Side-chain substitutions in a minibinder against an addiction module antidote protein

Our target was an addiction module antidote protein from an unclassified Bradyrhizobium.

Target sequence: MSDRKADAKLFRDNPEAIAAYLSDAFEENDIDVILMAMNRVMRAQNVQALARESGLRRDKLYVTFSGETEPFLYRVMALLNALGVGLTVKARPPRPIPPRPKLGRPRKRSAGAPVD

Starting minibinder sequence: MSEIERSLVKALRAAGKGEETVTFTASESSMLRIIRHAHEEQRRQGIEYSKLRFIYSDGVGSIRAKSEEIFRIGVEALRLVVEREAQ

The two are predicted to dock like this:
């Protein structure tokens, strides 16, 4: 398909583009968006080579990232490592939470360290 | 009739039959907008993420719900995207 060739141009052997694209998906904080994005990046690769590097069988890669089920986290980590990228976390802006009346006010949380 | 309009017709027919899933054609950008609209409504109604799922690969999307009422949230999101793209 033409879309698969275009995706290979964008993502194959290009961890910076992969990181940018997947970071946008993870910012959505939505499992369906995340799996859609990971599936696209995975299918843009030489999947046989990706299976060897990730330690996941080829059929397992297709099933795990199909979106039909939620993958185990270690499989997500294995795929990302094989793609040359990794996960990090950032503080999110606080959201209002109604107070719960059980034991008084929660303490202010500690400030986080800056992230590169 | 555009591709996304045909997708909406298919989804509306599925909803009319009381179905809880539909597979349709959409661009990645359209699918992302569909998910965003549905996710907002899911959050407003307090619906667990597992009760309305979206699957997308290679131009083919699916709405998958645990009930026909929840399915209609996904179909409405598709309708909103079609309506916006028609403008």
């Amino acid at each position: 398909m033409s879309d698969r060739k275009a995706d290979a141009k964008l993502f194959r052997d290009n961890p910076e583009a992969i990181a940018a694209y997947l970071s946008d998906a993870f910012e959505e904080n939505d499992i369906d968006v995340i799996l859609m994005a990971m599936n696209r990046v995975m299918r843009a690769q030489n999947v046989q080579a990706l299976a060897r590097e990730s330690g996941l069988r080829r059929d397992k890669l297709y099933v795990t990232f199909s979106g039909e089920t939620e993958p185990f986290l270690y499989r997500v980590m294995a795929l990302l490592n094989a793609l040359g990228v990794g996960l990090t976390v950032k503080a999110r802006p606080p959201r209002p939470i109604p107070p719960r009346p059980k034991l008084g006010r929660p303490r202010k949380r500690s400030a986080g360290a800056p992230v590169d | 009739m555009s591709e996304i309009e045909r997708s909406l017709v298919k989804a509306l027919r599925a909803a009319g039959k009381g179905e809880e899933t539909v597979t349709f054609t959409a661009s990645e950008s359209s699918m992302l907008r569909i998910i965003r609209h549905a996710h907002e409504e899911q959050r407003r109604q307090g619906i667990e993420y597992s009760k309305l799922r979206f699957i997308y690969s290679d131009g083919v999307g699916s709405i998958r719900a645990k009930s026909e009422e929840i399915f209609r949230i996904g179909v409405e999101a598709l309708r909103l995207v079609v309506e916006r793209e028609a403008q």

All structures here were generated by a model, and the effects on binding were predicted from them, not measured.

The first trial combined R53->F and I55->V in the binder's second strand, and it ranked far lower than the starting design. R53 had formed salt bridges with target D32 and E70 and a hydrogen bond to the backbone of target G67, while I55 had rested against target G67 and E68. The variant could not be placed reliably on the target. Removing a positive charge from such acidic surroundings was a plausible cause, although the shorter valine may also have mattered. The starting design remained the incumbent, our best so far.

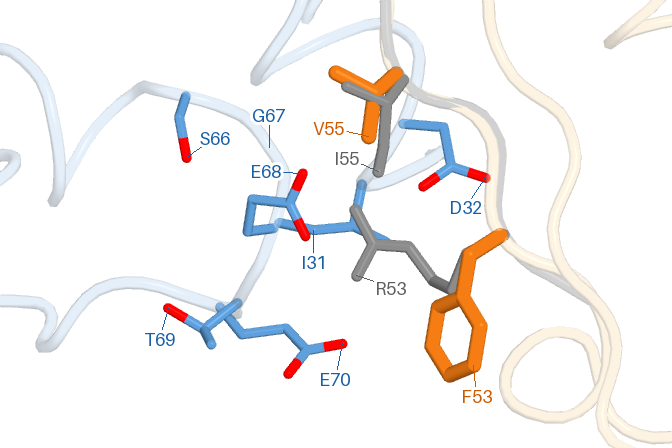
R53->F and I55->V are laid onto the earlier pose near target D32, G67, E68 and E70, with old side chains gray, new ones orange and target residues blue. These views use one predicted model apiece and draw its polar contacts as dashes; the text goes by what most predictions agree on, which may be fewer bonds.

Next came R43->F in the binder's second helix with S57->Y in its second strand, and the predicted effect was negative. Binder R43 had sat near the like charge of target R95, and S57 had hydrogen-bonded to target N39. No trustworthy pose emerged. Perhaps any relief from repulsion was outweighed by putting a bulky ring where a small serine had fitted.

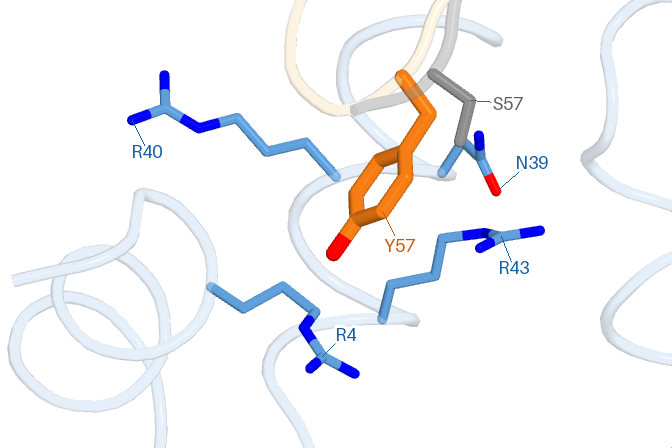
S57->Y is shown with target R4, N39, R40 and R43.

I35->L, in the second helix, was predicted to diminish binding sharply. The isoleucine had packed against target D32 and V33, whereas the leucine variant had no dependable placement. These side chains differ only in their branching, so shape seemed to matter here beyond hydrophobicity.

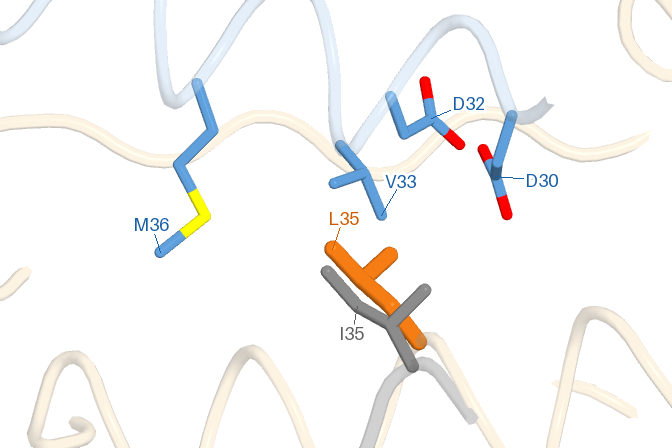
I35->L appears beside target D30, D32, V33 and M36.

With R53->S and, in a nearby binder loop, D58->E, the modelled interaction got much weaker. Serine could not reproduce the arginine's salt bridges to target D32 and E70. Glutamate kept the charge that D58 had offered target R4 and R43, but on a longer arm. The new pose was uncertain, and the two effects could not be separated.

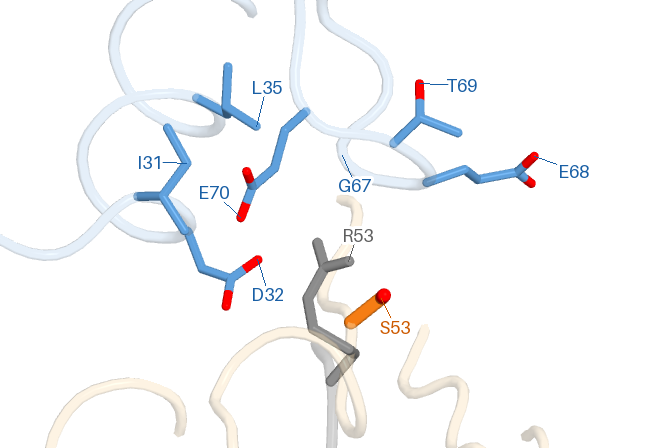
R53->S is drawn among target D32, G67, E68 and E70.

The fifth trial, A77->G in the binder's third helix, was predicted to be strongly deleterious. A77 had made no consistent contact with the target, and the variant gave no reliable pose, so contacts did not explain the result. Glycine tends to destabilize helices, and it may have loosened the binder's own fold.

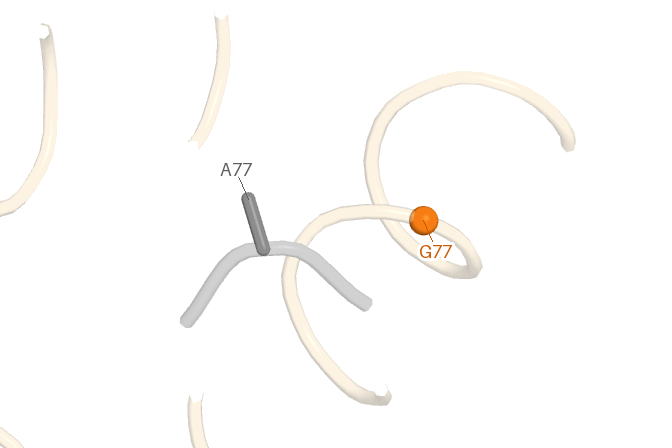
A77->G is laid onto the earlier pose, with no target residue close enough to draw.

R36->K, in the second helix, ranked far lower. The arginine had formed a salt bridge with target E28, and with lysine the model could not settle on a complex. Since the charge was preserved, arginine's reach or its broad hydrogen-bonding head may have been what counted.

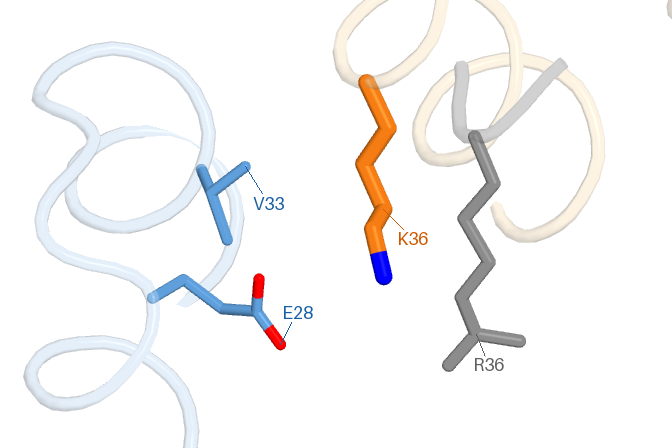
R36->K is shown next to target E28 and V33.

Y49->K, in a binder loop, was predicted to boost binding greatly. Tyrosine had simply leaned on target I31. Lysine kept that contact, packed against target D32 as well, and formed salt bridges with target D30 and D32. A flexible chain with a positive tip apparently suited this hydrophobic residue flanked by acids. The variant became the incumbent.

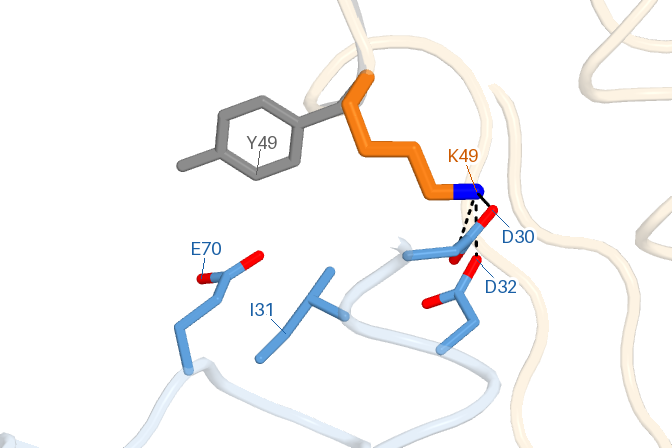
Y49->K is seen with target D30, I31, D32 and E70.

On that background, L32->K in the second helix and F54->L in the second strand made the modelled interaction weaker. L32 had packed against target V33 and M36, but lysine only grazed target E28 and V33. L54 preserved the phenylalanine's packing and backbone hydrogen bond with target D32. Elsewhere, binder H39 gained contacts with target D30 and D32, while binder M31 and K49 lost their packing. The contacts pointed toward a charge disturbing a hydrophobic patch, though neither substitution was tested alone.

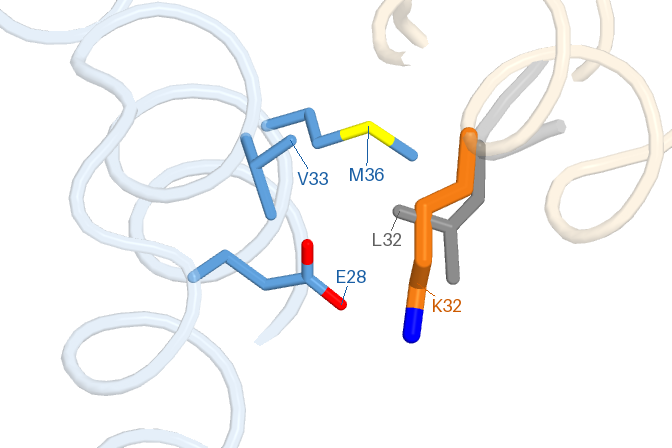
L32->K is pictured with target E28, V33 and M36.

For S62->K, in the binder's third strand, the predicted effect was positive. Serine had made no lasting contact, whereas lysine reached target E68 and formed a salt bridge. The gain probably came from engaging an acid without giving up an existing contact. K62 joined K49 in the incumbent.

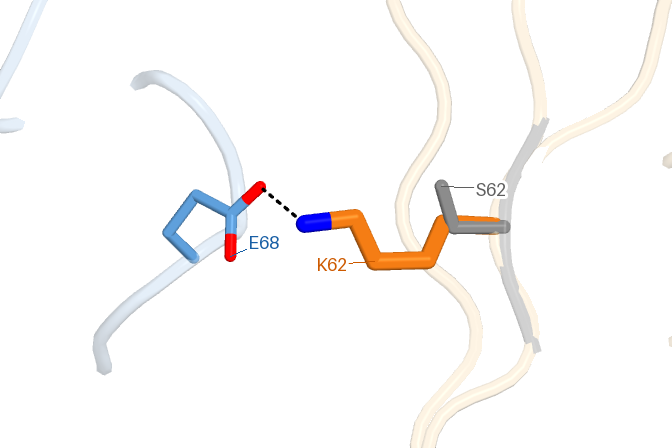
S62->K is shown beside target E68.

The tenth trial paired R53->K with F54->Y and ranked far below the incumbent. There, R53 had held a salt bridge to target D32 and a hydrogen bond to the backbone of target G67, and F54 had both packed against D32 and bonded to it through the backbone. The variant had no credible pose. Lysine may have been unable to do both of arginine's jobs, or the added hydroxyl may have fitted poorly.

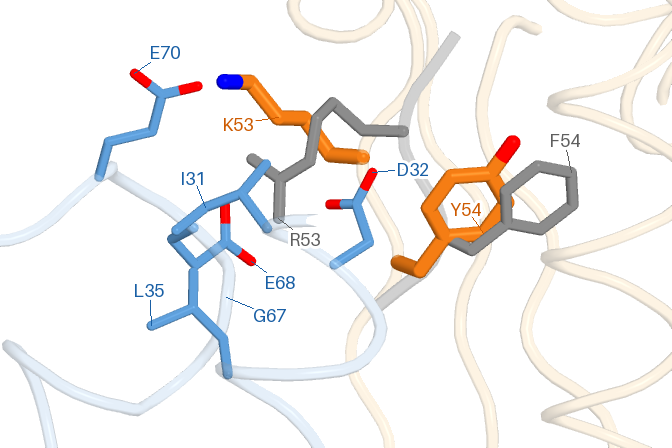
R53->K and F54->Y appear with target D32, G67, E68 and E70.

I55->F made the modelled interaction much weaker. Isoleucine had lain against target G67 and E68, and the ring kept only G67. Binder R53 and R64 also lost their hydrogen bonds to the backbone of that target loop, suggesting that the larger side chain kept its neighbours from seating closely.

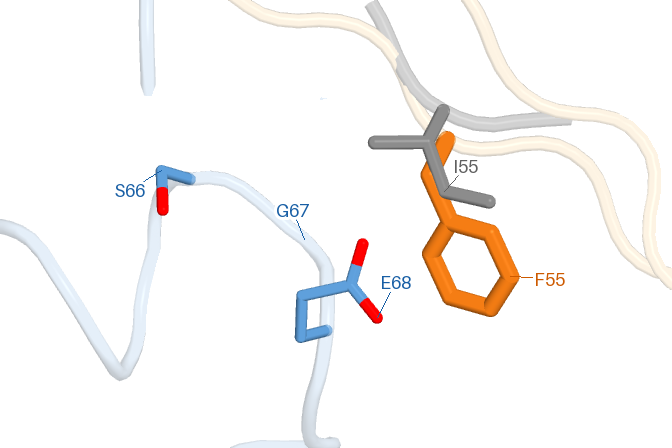
I55->F is drawn against target S66, G67 and E68.

R53->H, on its own, was predicted to be deleterious. Histidine merely brushed target D32, without the arginine's salt bridge or its hydrogen bond to target G67. Binder K49 also lost its hold on target I31 and D32. A shorter, mostly uncharged side chain was presumably a poor match for this acidic site.

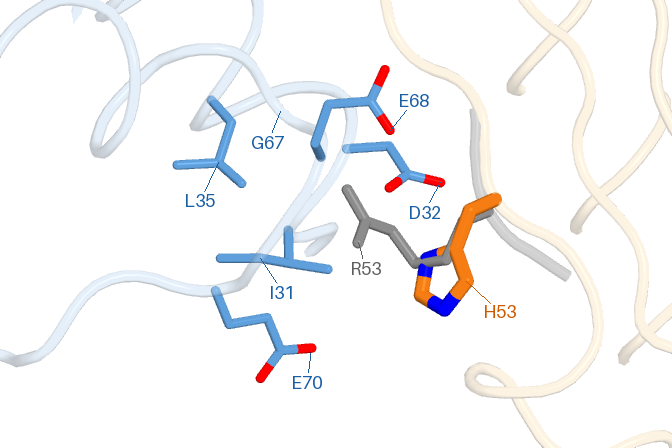
R53->H is shown among target I31, D32, G67 and E70.

Together, M31->Y in the second helix and R64->N in the third strand had a strongly negative predicted effect. Tyrosine still packed against target M36, as methionine had. Asparagine, however, hardly reached target E68, where arginine had made a salt bridge and a hydrogen bond to the backbone. Binder E28, L32 and K49 also lost packing contacts. The missing charge pair was a likely contributor, but the tyrosine's bulk could have shifted the helix too.

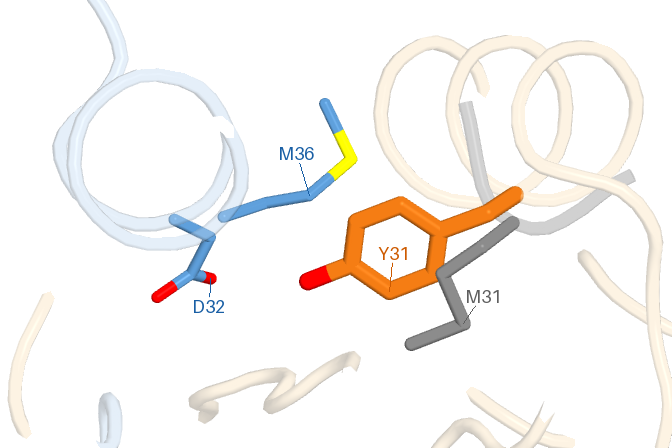
M31->Y appears next to target D32 and M36.

R53->Y ranked far lower than the incumbent. It removed the arginine that had linked target D32 and G67, and no convincing pose remained. Every variant lacking this arginine had now fallen behind, including those with no other substitution, which suggested that its charge and hydrogen-bonding geometry were hard to replace.

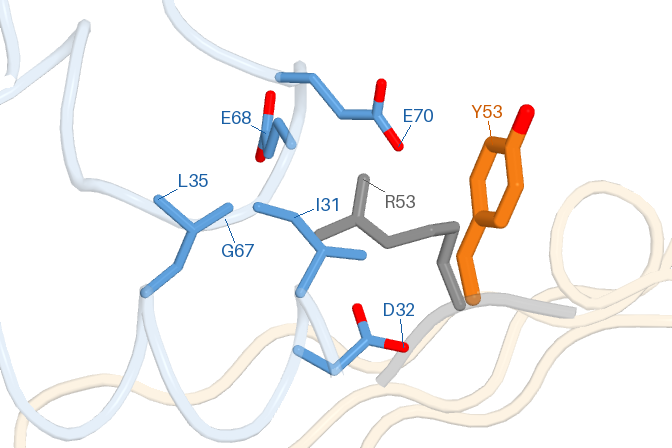
R53->Y is pictured with target D32, G67, E68 and E70.

F54->D with D58->L was predicted to diminish binding severely. The first put an acid where phenylalanine had packed against target D32, and the second removed the salt bridge to target R43. With the placement unresolved, repulsion at one site and lost attraction at the other were both possible explanations.

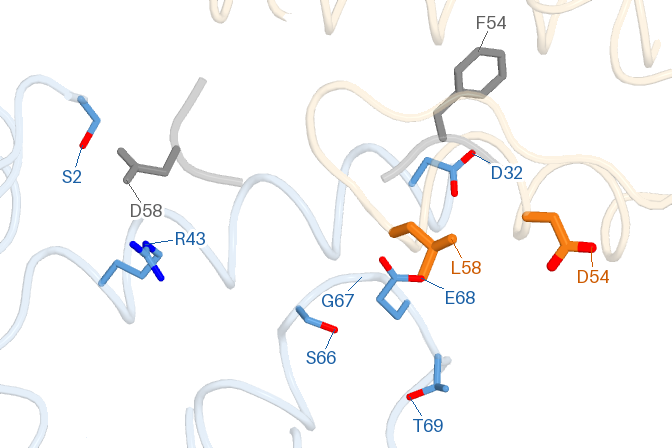
F54->D and D58->L are laid onto the earlier pose near target D32, R43, G67 and E68.

H39->R in the second helix and R84->E in the third were together predicted to be beneficial. Histidine had hydrogen-bonded to target D30, and arginine formed salt bridges with both D30 and D32. Binder position 84 had no stable target contact before or after. Around them, binder K49 traded its contacts with target D30 and I31 for a hydrogen bond to the backbone of target N29, binder R53 gained one to the backbone of target E68, and binder L32 slipped off target M36. The new salt bridges offered the readiest explanation, but a contribution from E84 could not be excluded. Both substitutions passed into the incumbent.

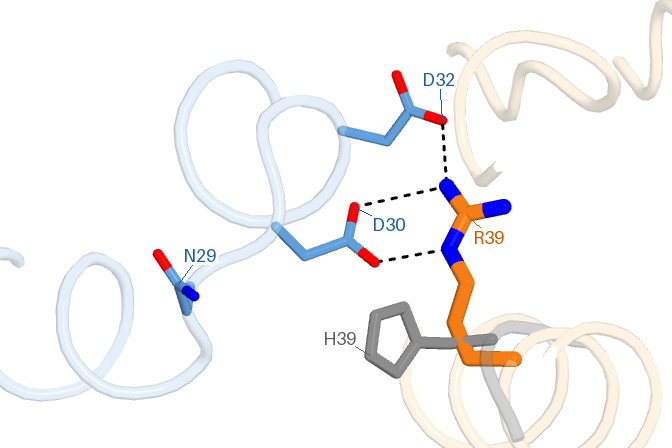
H39->R is shown with target N29, D30 and D32.

E28->H, in the binder's second helix, was predicted to be about neutral. Histidine retained the glutamate's hydrogen bond to target Y21 and its packing against target M36 and R40, but lacked the salt bridge to R40. Meanwhile, binder D58 gained packing against target R43, and binder R53 lost its bond to the backbone of target E68. Charge therefore seemed dispensable here when the other contacts survived. The incumbent stayed unchanged.

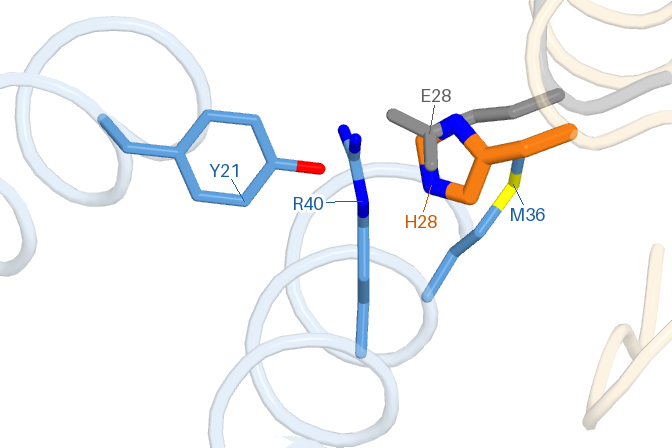
Binder E28->H is drawn with target Y21, M36 and R40.

The best design overall carried Y49->K, S62->K, H39->R and R84->E. It ranked far higher than the start, and its interface was modelled with confidence.

Final sequence: MSEIERSLVKALRAAGKGEETVTFTASESSMLRIIRHAREEQRRQGIEKSKLRFIYSDGVGKIRAKSEEIFRIGVEALRLVVEEEAQ

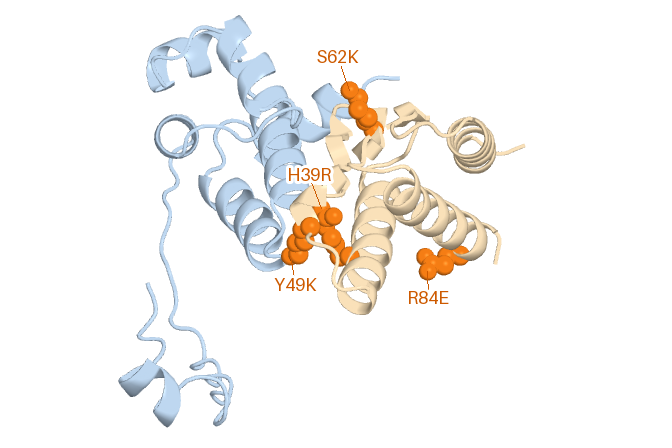
The whole final complex is shown with the target pale blue, the binder pale orange and the side chains that differ from the start as orange spheres.

So what did this target want from a binder? Above all, the predictions favored long, positive side chains facing its acids: arginine at binder position 53 for target D32 and the backbone of G67 and E68, arginine at 36 for target E28, lysine at 49 beside the target stretch from N29 to D32, and lysine at 62 for target E68. Arginines at 39 and 64 fitted the same pattern, though their evidence came from paired substitutions. Alongside these, the favored design kept hydrophobic M31, L32 and I35 over target V33 and M36, F54 against target D32, I55 against target G67 and E68, and Y56 on target M36. It also kept a small polar S57 for target N39 and an acidic D58 for target R4 and R43, while binder position 28 tolerated either glutamate or histidine.

The predictions argued against replacing binder R53, putting a bulky ring at 55 or introducing glycine at helical position 77, and, less directly, against charges at 32 or 54. Even conservative substitutions called for caution, since leucine at 35 and lysine at 36 were each predicted to cost a great deal of binding.